# Side-chain swaps in a nanobody designed against the putative HNH nuclease YajD

Target, YajD (possibly a single domain of the protein): MLKSCVYCGDIHDRKYVCDKKPNKQKVISKADKFRWTKAWQNKRKYIRDRDRHMCQVCLRELYNTQQRYNYTNIQVHHVVPLVEDFSKRLDDSNLISVCTYHHSMAERGEISREELFNIK

Starting nanobody, numbered sequentially rather than by an antibody scheme: QVKLQESGGGLVQPGESLTLSCAVSVRNFERFTLGWYRQAPGKQREMVASISEDFETYYLDSVKGRFTVSRDNTKNTVKLQMNSLKPEDTAIYYCNAWQFLGGKETDYWGQGTQVTVSS

Computed backbone of the complex, before any changes:
């Protein structure tokens, strides 16, 4: 009747569906749903236009920038992440365009939030 | 004294081409990023294409492969070649000269030229 669970390591009844068992359908997060909204799509377009479709870190020649005018693979980054403070999701001051390289640095904390807020 | 003059707009049929040109009267033209924006009625102005002092280019996704931006630093001009025009390209097109230097932003705009693609 009881079996060791491969997903959580606890012992369950064999008929029990473990909470940690992967669901074949992707779990749709609150952040994912927000990114599908027209409000976000319009804001993203506005921020990209504000930032002239360039990585704002590259424009200021920071953090191993190789090209000042970098238009490649530009994402709009939430300085305070959605999961930390959803109320800032559409705040212009919380949004900045960055390339993949600098986005990864920001996610790892290698570019501080204070510094990102001060970049205009 | 700074003046941006657009030319080349007009009325065309879908699939036709137009070339927009902008004469830019600024000192140190070669240090500016030049661009084309457009605004359709009831819509926000959007960047269509830009070309930096280092000839790096940006294109709006919907115009990639159809539009080509170029600059001539000897004639102080920026051009937009618009091929395979579609009704959704209908807008006023604005020339822009932009500079970001020492943390200071300088931004000059033309008066605009109408492009109309019949539906």
């Amino acid at each position: 009747m009881l079996k060791s669970c491969v997903y959580c390591g606890d012992i369950h009844d064999r008929k029990y569906v473990c909470d940690k068992k992967p669901n074949k359908q992707k779990v749709i997060s609150k952040a994912d749903k927000f990114r599908w909204t027209k409000a976000w799509q319009n804001k993203r377009k506005y921020i990209r236009d504000r930032d002239r479709h360039m990585c704002q870190v590259c424009l200021r020649e920071l953090y191993n920038t190789q090209q000042r005018y970098n238009y490649t693979n530009i994402q709009v980054h939430h300085v305070v992440p959605l999961v930390e403070d959803f109320s800032k999701r559409l705040d212009d001051s919380n949004l900045i365009s960055v390339c993949t390289y600098h986005h990864s640095m920001a996610e790892r904390g290698e570019i501080s939030r204070e510094e990102l807020f001060n970049i205009k | 004294q700074v003046k941006l003059q657009e030319s080349g707009g007009g009325l065309v049929q879908p699939g036709e081409s137009l070339t927009l040109s902008c004469a830019v009267s600024v000192r140190n033209f070669e240090r500016f990023t030049l661009g084309w924006y457009r605004q359709a009625p009831g819509k926000q102005r959007e960047m269509v294409a830009s070309i930096s002092e280092d000839f790096e280019t940006y294109y709006l996704d919907s115009v990639k492969g159809r539009f080509t931006v170029s600059r001539d630093n000897t004639k102080n001009t920026v051009k937009l070649q618009m091929n395979s025009l579609k009704p959704e390209d209908t807008a006023i097109y604005y020339c822009n000269a932009w500079q970001f230097l020492g943390g200071k932003e300088t931004d000059y705009w033309g008066q605009g030229t109408q492009v109309t693609v019949s539906s």

All structures and outcomes reported here were computed, and none came from a binding measurement.

(1) The E56L/W98D mutant was predicted to bind far less tightly than the starting design, the initial reference. In the binder, E56 of CDR2 had hydrogen-bonded to target Q67, and W98 of CDR3 had rested against target R52, M54 and L59. The mutant could not be placed reliably. Leucine cannot form that hydrogen bond, and aspartate put a small, charged group on a largely nonpolar patch, so either swap could have been responsible.

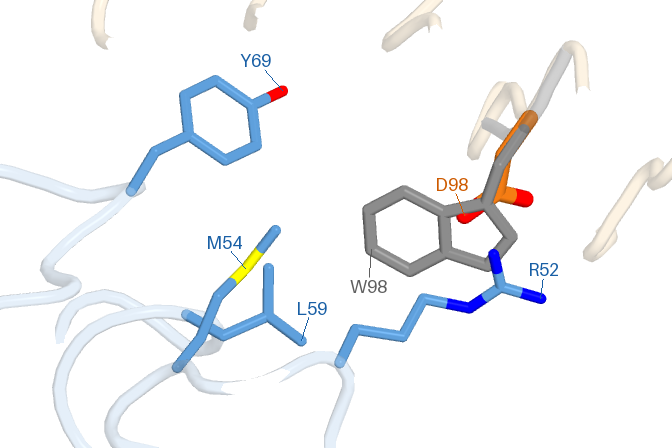
W98D overlaid on the reference pose near target R52, M54, L59 and Y69, with the old side chain in gray, the new one in orange and target residues in blue. In every panel, a dashed line is a polar contact in that particular model; some don't hold up in repeat predictions, and the text doesn't count them.

(2) For F100Y, predicted affinity declined steeply from the reference. The CDR3 residue F100 had lain against L59 and R60 in a target helix, with its backbone hydrogen-bonded to target R68. No dependable pose remained. The swap added only a hydroxyl, suggesting that the site tolerated extra length or polarity poorly.

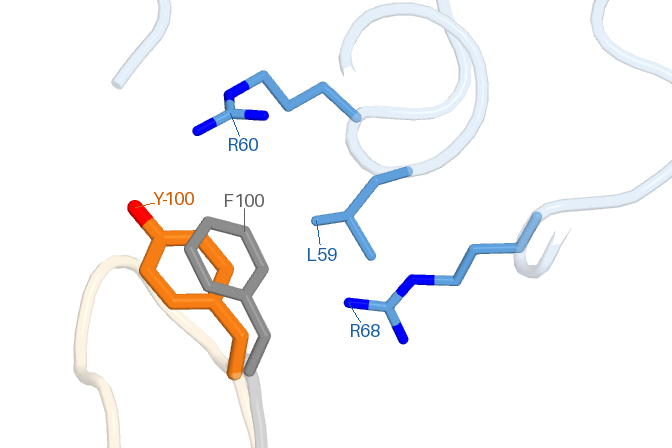
F100Y overlaid on the reference pose, with target L59, R60 and R68.

(3) In the Y58N/D107S mutant, the modelled association was much weaker than in the reference. Binder Y58, in CDR2, had hydrogen-bonded to target H53 and packed against both H53 and Y71, while D107 in CDR3 had formed a salt bridge with target R52. The ring and the charge were removed together, and the resulting pose was too uncertain to apportion the loss.

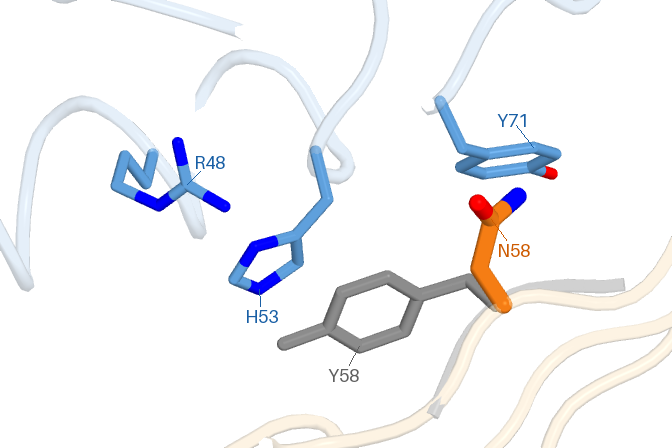
Y58N overlaid on the reference pose, with target R48, H53 and Y71.

(4) S50R/T57R was predicted to be highly detrimental to binding. In CDR2, S50 had hydrogen-bonded to target Y71, which T57 only grazed. No credible complex emerged. The long, positive arginines may have crowded this surface or been repelled by nearby target R52.

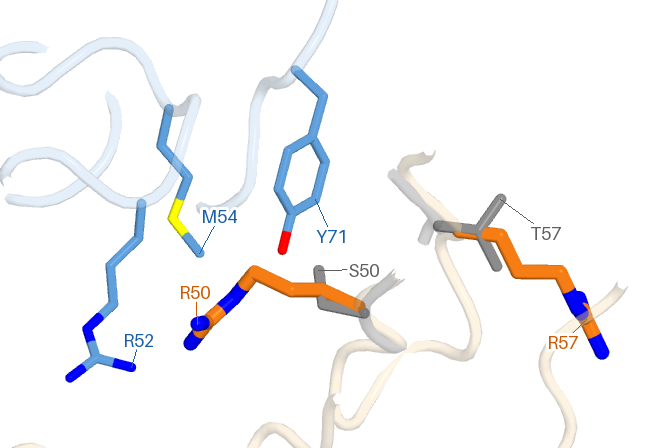
S50R and T57R overlaid on the reference pose, with target R52, M54 and Y71.

(5) Applied alone to the reference, S50D strongly disfavored predicted binding. The serine's hydrogen bond to target Y71 gave way to an unresolved pose. Although aspartate can accept hydrogen bonds, its charge may have been costly to bury here.

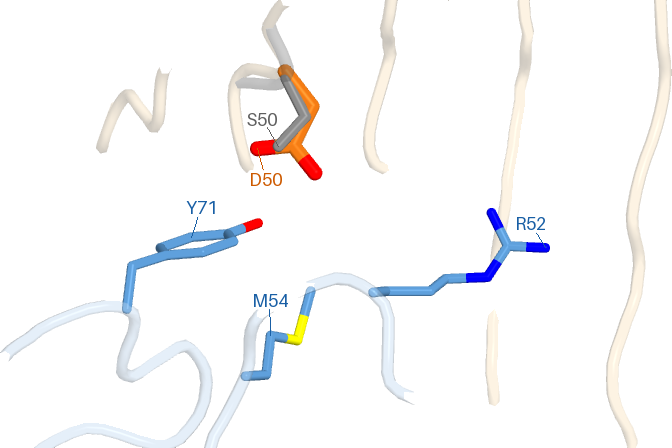
S50D overlaid on the reference pose, with target R52, M54 and Y71.

(6) With Y58E/F100H, the binder's computed hold on the target loosened greatly. The original rings had covered target H53 and Y71, and L59 and R60, respectively, and the mutant had no trustworthy placement. Both replacements were more polar and probably less suited to those packing roles.

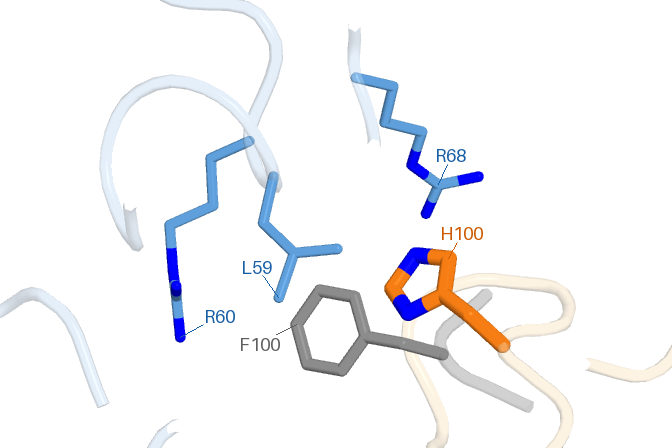
F100H overlaid on the reference pose, with target L59, R60 and R68.

(7) The Y58V/F100L mutant was expected to bind much less tightly than the reference. Both new side chains were nonpolar, yet the binding geometry became uncertain. Valine may have been too short to reach target H53 and Y71, but its effect could not be separated from that of leucine replacing the ring beside target L59 and R60.

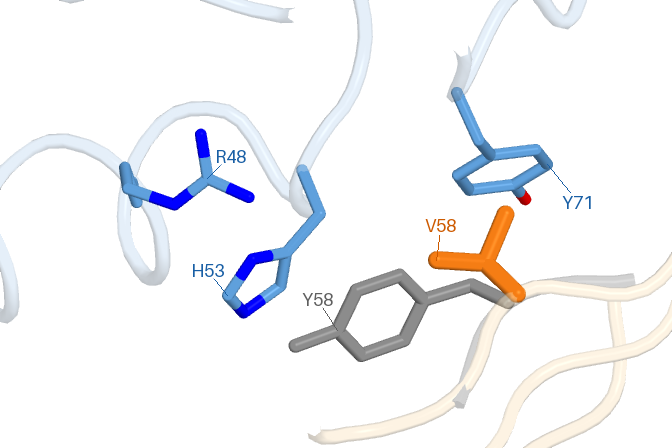
Y58V overlaid on the reference pose, with target R48, H53 and Y71.

(8) For S50W/T57L, predicted affinity showed little departure from the reference, which was retained. Binder W50 gave up the serine's hydrogen bond to target Y71 but packed against target M54, Y69 and Y71. The backbone of binder L57 hydrogen-bonded to Y71, and binder W98 gained contact with Y69. These gains may have just offset the loss, and they indicated that position 50 could accommodate a bulky, uncharged ring.

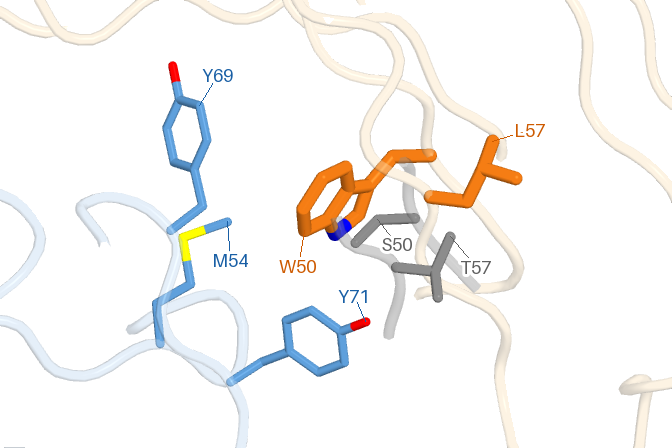
S50W and T57L with target M54, Y69 and Y71.

(9) In the Y58F mutant, the modelled association was stronger, and it became the reference. Phenylalanine lost the hydrogen bond to target H53 but still packed against H53 and Y71. Nearby, binder D54 gained packing with target Y69, and binder E56 with target Q67. The ring therefore appeared to matter more than its hydroxyl, whose removal may have let CDR2 settle differently.

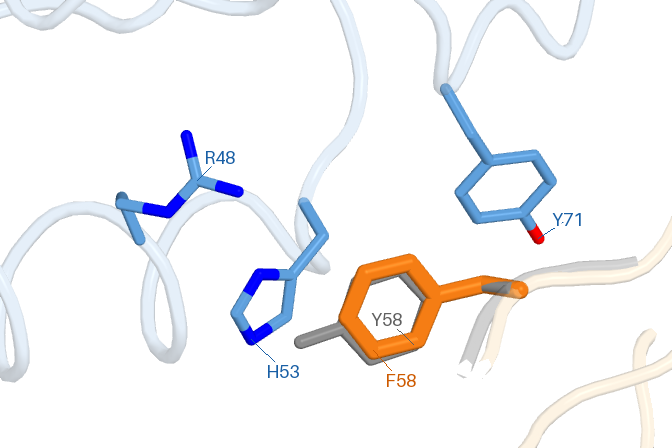
Y58F with target R48, H53 and Y71.

(10) F58L/F100I was predicted to be severely detrimental relative to the new reference. Aliphatic chains replaced the rings that had met target H53 and Y71, and L59 and R60, and no reliable pose was found. As in mutant 7, nonpolar character alone seemed insufficient, although neither swap was isolated.

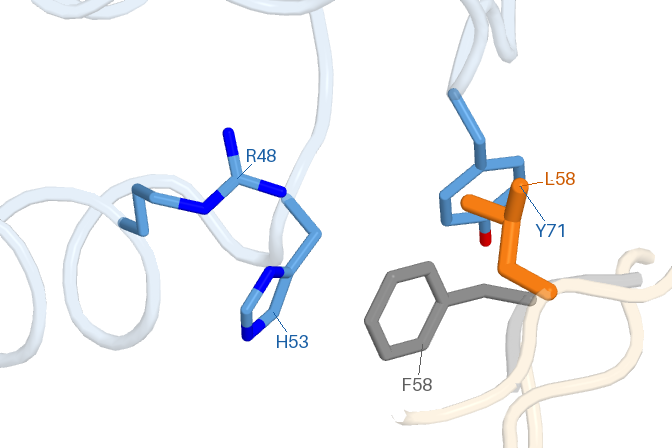
F58L overlaid on the reference pose, with target R48, H53 and Y71.

(11) Applied to the reference, S50L/S52Y disfavored predicted binding. The binder's serines had hydrogen-bonded to target Y71 and packed against target Y69, respectively. Now L50 touched target R52, while binder Y52 hydrogen-bonded to that arginine's backbone and lay against target M54 and Y71. Binder M47 gained contact with target D49, and binder D54 traded packing on target Y69 for a hydrogen bond to Y71. However, the hydrogen bonds from binder Y37 to target R52 and from binder E56 to target Q67 disappeared. The larger side chains apparently rearranged the interface at a net cost.

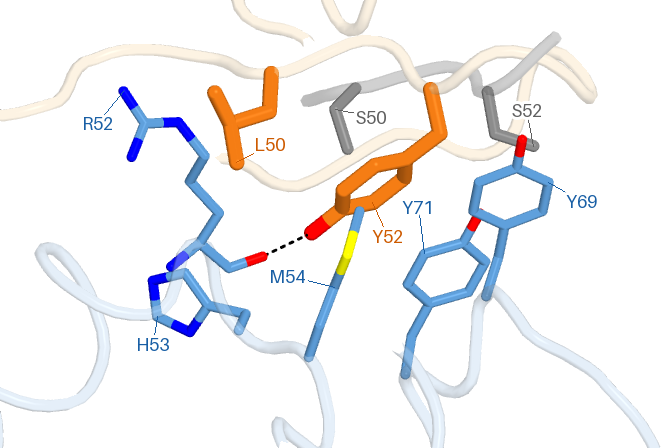
S52Y and S50L with target R52, H53, M54, Y69 and Y71.

(12) With S52A/N96Y, the computed hold loosened sharply. Binder S52 had touched target Y69, and N96 in CDR3 had hydrogen-bonded to target R52. The mutant's position was poorly defined. A tyrosine may have crowded the polar groups around that arginine, though the alanine could also have contributed.

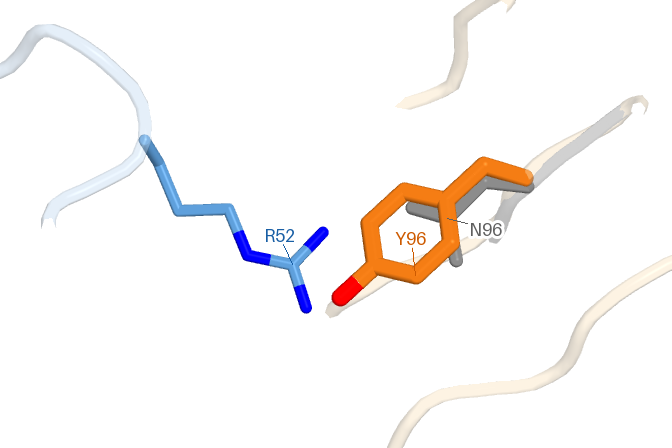
N96Y overlaid on the reference pose, with target R52.

(13) The F100Y mutant, this time carrying F58, was predicted to bind far less tightly than the reference. No convincing pose preserved the contacts with target L59, R60 and R68. The agreement with mutant 2 reinforced the inference that a hydroxyl on this ring was unwelcome.

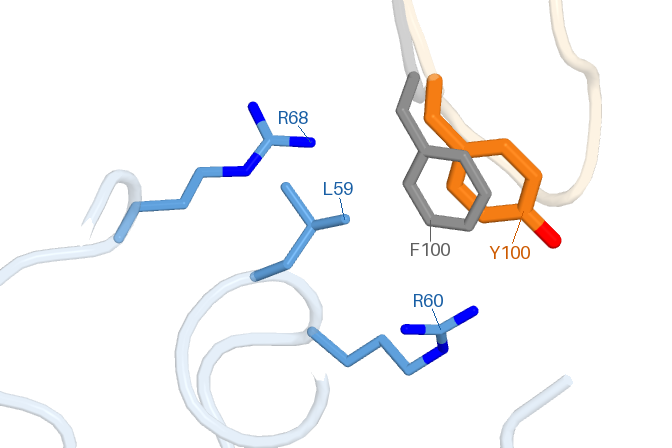
F100Y overlaid on the reference pose, with target L59, R60 and R68.

(14) For E53R/F58N, predicted affinity fell far below the reference. Binder E53, in CDR2, had both hydrogen-bonded to and packed against target Y69, while F58 had covered target H53 and Y71. The complex could not be modelled with confidence. Reversing a charge beside an arginine-rich surface and removing the ring were both plausible causes.

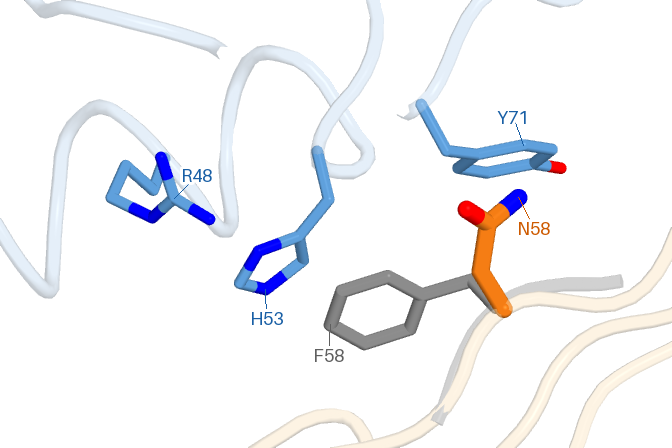
F58N overlaid on the reference pose, with target R48, H53 and Y71.

(15) In the W98D/F100M mutant, the modelled association was much weaker than in the reference. The two CDR3 rings had together spanned target R52, M54, L59 and R60, and no secure pose survived their replacement. W98D had also featured in mutant 1, which pointed to a need for the tryptophan, but it was never tested alone.

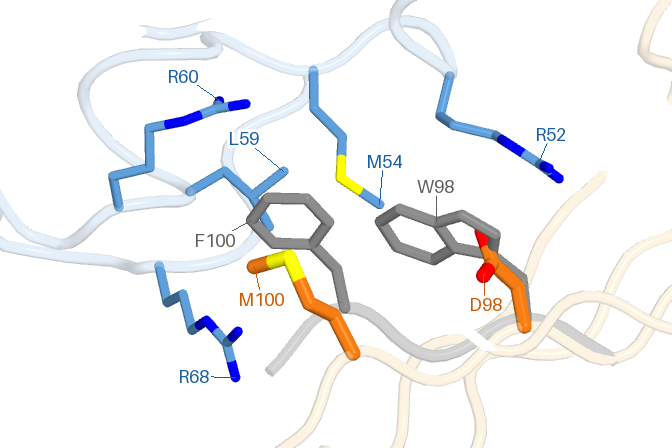
F100M and W98D overlaid on the reference pose, with target R52, M54, L59, R60 and R68.

(16) S52T/D54Q was predicted to be beneficial, and both CDR2 swaps were carried forward. Binder T52 kept the serine's packing against target Y69 and also reached Y71, while binder Q54 stayed against Y69. The backbone of framework residue M47 gained a hydrogen bond to target D49, and binder E56 lost its packing with target Q67. An added methyl group and a neutral amide may have suited the tyrosine surface, but their contributions were not separated.

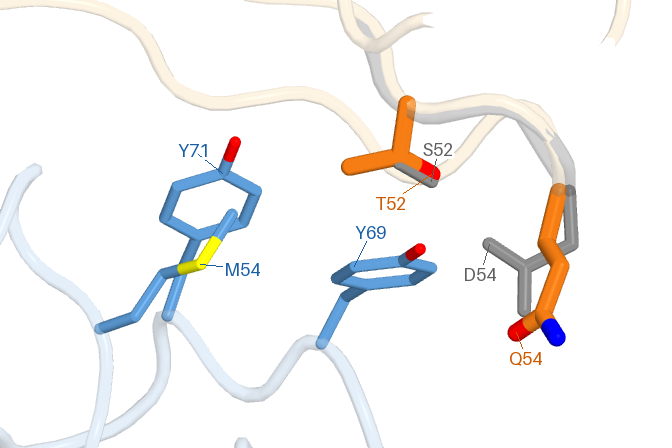
S52T and D54Q with target M54, Y69 and Y71.

(17) Applied to this reference, L34F/F58Y was roughly neutral for predicted binding and was not kept. Binder position 34, in CDR1, made no consistent target contact with either side chain. Y58 packed against target H53 and Y71 as F58 had, and the backbone hydrogen bond from binder M47 to target D49 was lost. The advantage of phenylalanine in mutant 9 may thus have depended on the surrounding sequence.

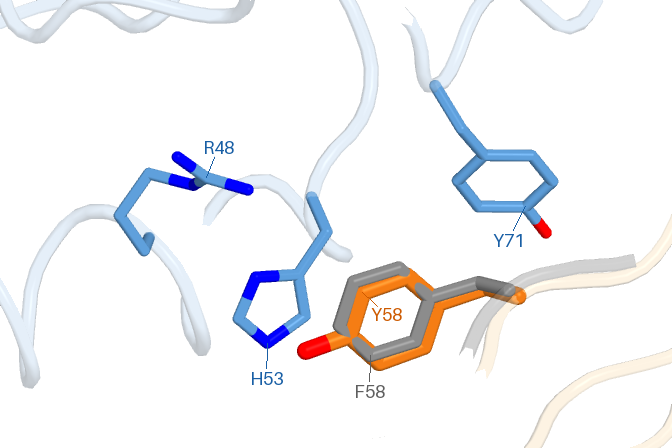
F58Y with target R48, H53 and Y71.

(18) With E56D/F100L, the computed hold tightened, and the mutant became the reference. Binder E56 had by then only brushed target Y69 and Y71, whereas the shorter D56 packed against Y69. Binder L100 preserved the packing against target L59 and R60 and the backbone hydrogen bond to R68. Either swap could have supplied the gain. Position 100 evidently did not require a ring, which made Y58V the likelier culprit in mutant 7, although the backgrounds differed.

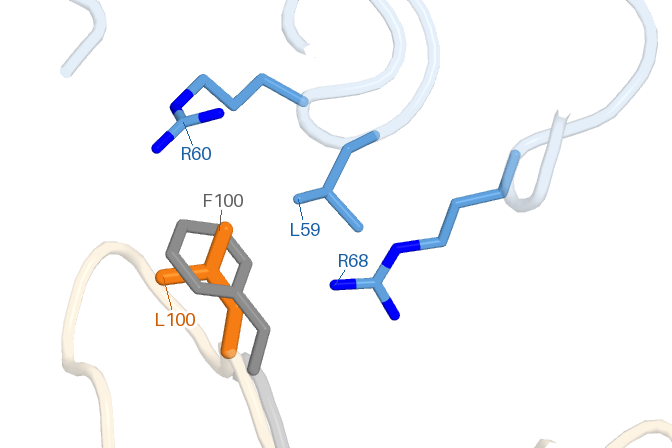
F100L with target L59, R60 and R68.

(19) The F58W/L100V mutant was predicted to bind about as tightly as the reference, which stayed in place. Binder W58 still packed against target H53 and Y71. The shorter V100 kept its contact with target L59 and its backbone hydrogen bond to R68 but no longer reached R60, and binder D56 lost its packing with target Y69. The contacts did not explain why these losses cost so little.

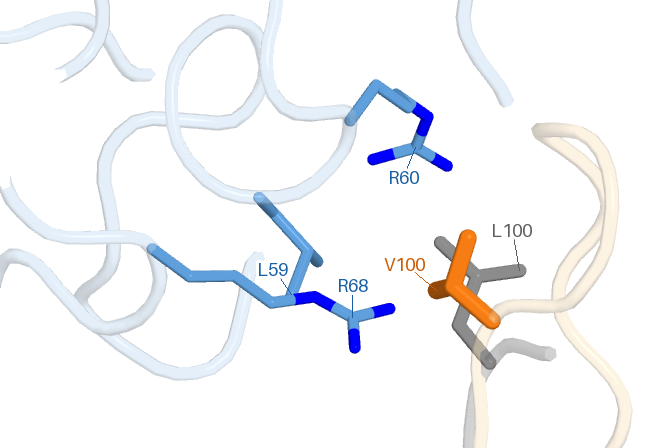
L100V with target L59, R60 and R68.

The best design overall was mutant 18, which carried S52T, D54Q, E56D, Y58F and F100L. It had a confidently modelled interface and was predicted to bind far better than the starting design.

Final sequence: QVKLQESGGGLVQPGESLTLSCAVSVRNFERFTLGWYRQAPGKQREMVASITEQFDTFYLDSVKGRFTVSRDNTKNTVKLQMNSLKPEDTAIYYCNAWQLLGGKETDYWGQGTQVTVSS

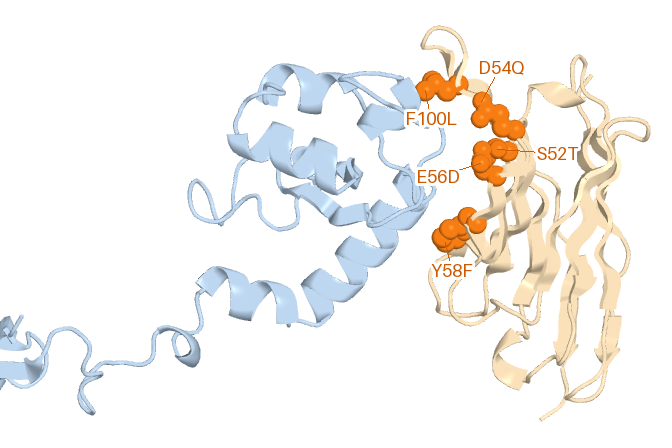
The whole final complex, with the target in pale blue, the binder in pale orange and side chains that differ from the start as orange spheres.

Overall, the predictions favored a binder that surrounded the target's loop residue R52, with hydrogen bonds from Y37 and N96, salt bridges from E105 and D107, and packing from M47 and W98. The tryptophan also covered target M54 and L59. In the framework, E46 paired with target K45, and the M47 backbone bonded to target D49. Mutants that replaced N96, W98 or D107 all fared badly, though each carried a second swap.

Against target H53 and Y71, the predictions favored an aromatic residue at binder position 58: phenylalanine was retained, tyrosine and tryptophan were tolerated, and non-aromatic residues appeared only in poorly scoring double mutants. Target Y69 was well served by the modestly sized polar side chains of binder T52, E53, Q54 and D56. Against target L59 and R60, binder position 100 suited a nonpolar residue such as leucine or phenylalanine, with its backbone bonded to target R68. The clearest swaps to avoid were F100Y and S50D, each strongly unfavorable on its own. With less certainty, the predictions also argued against added arginines in CDR2 and against enlarging binder positions 50 and 52 together.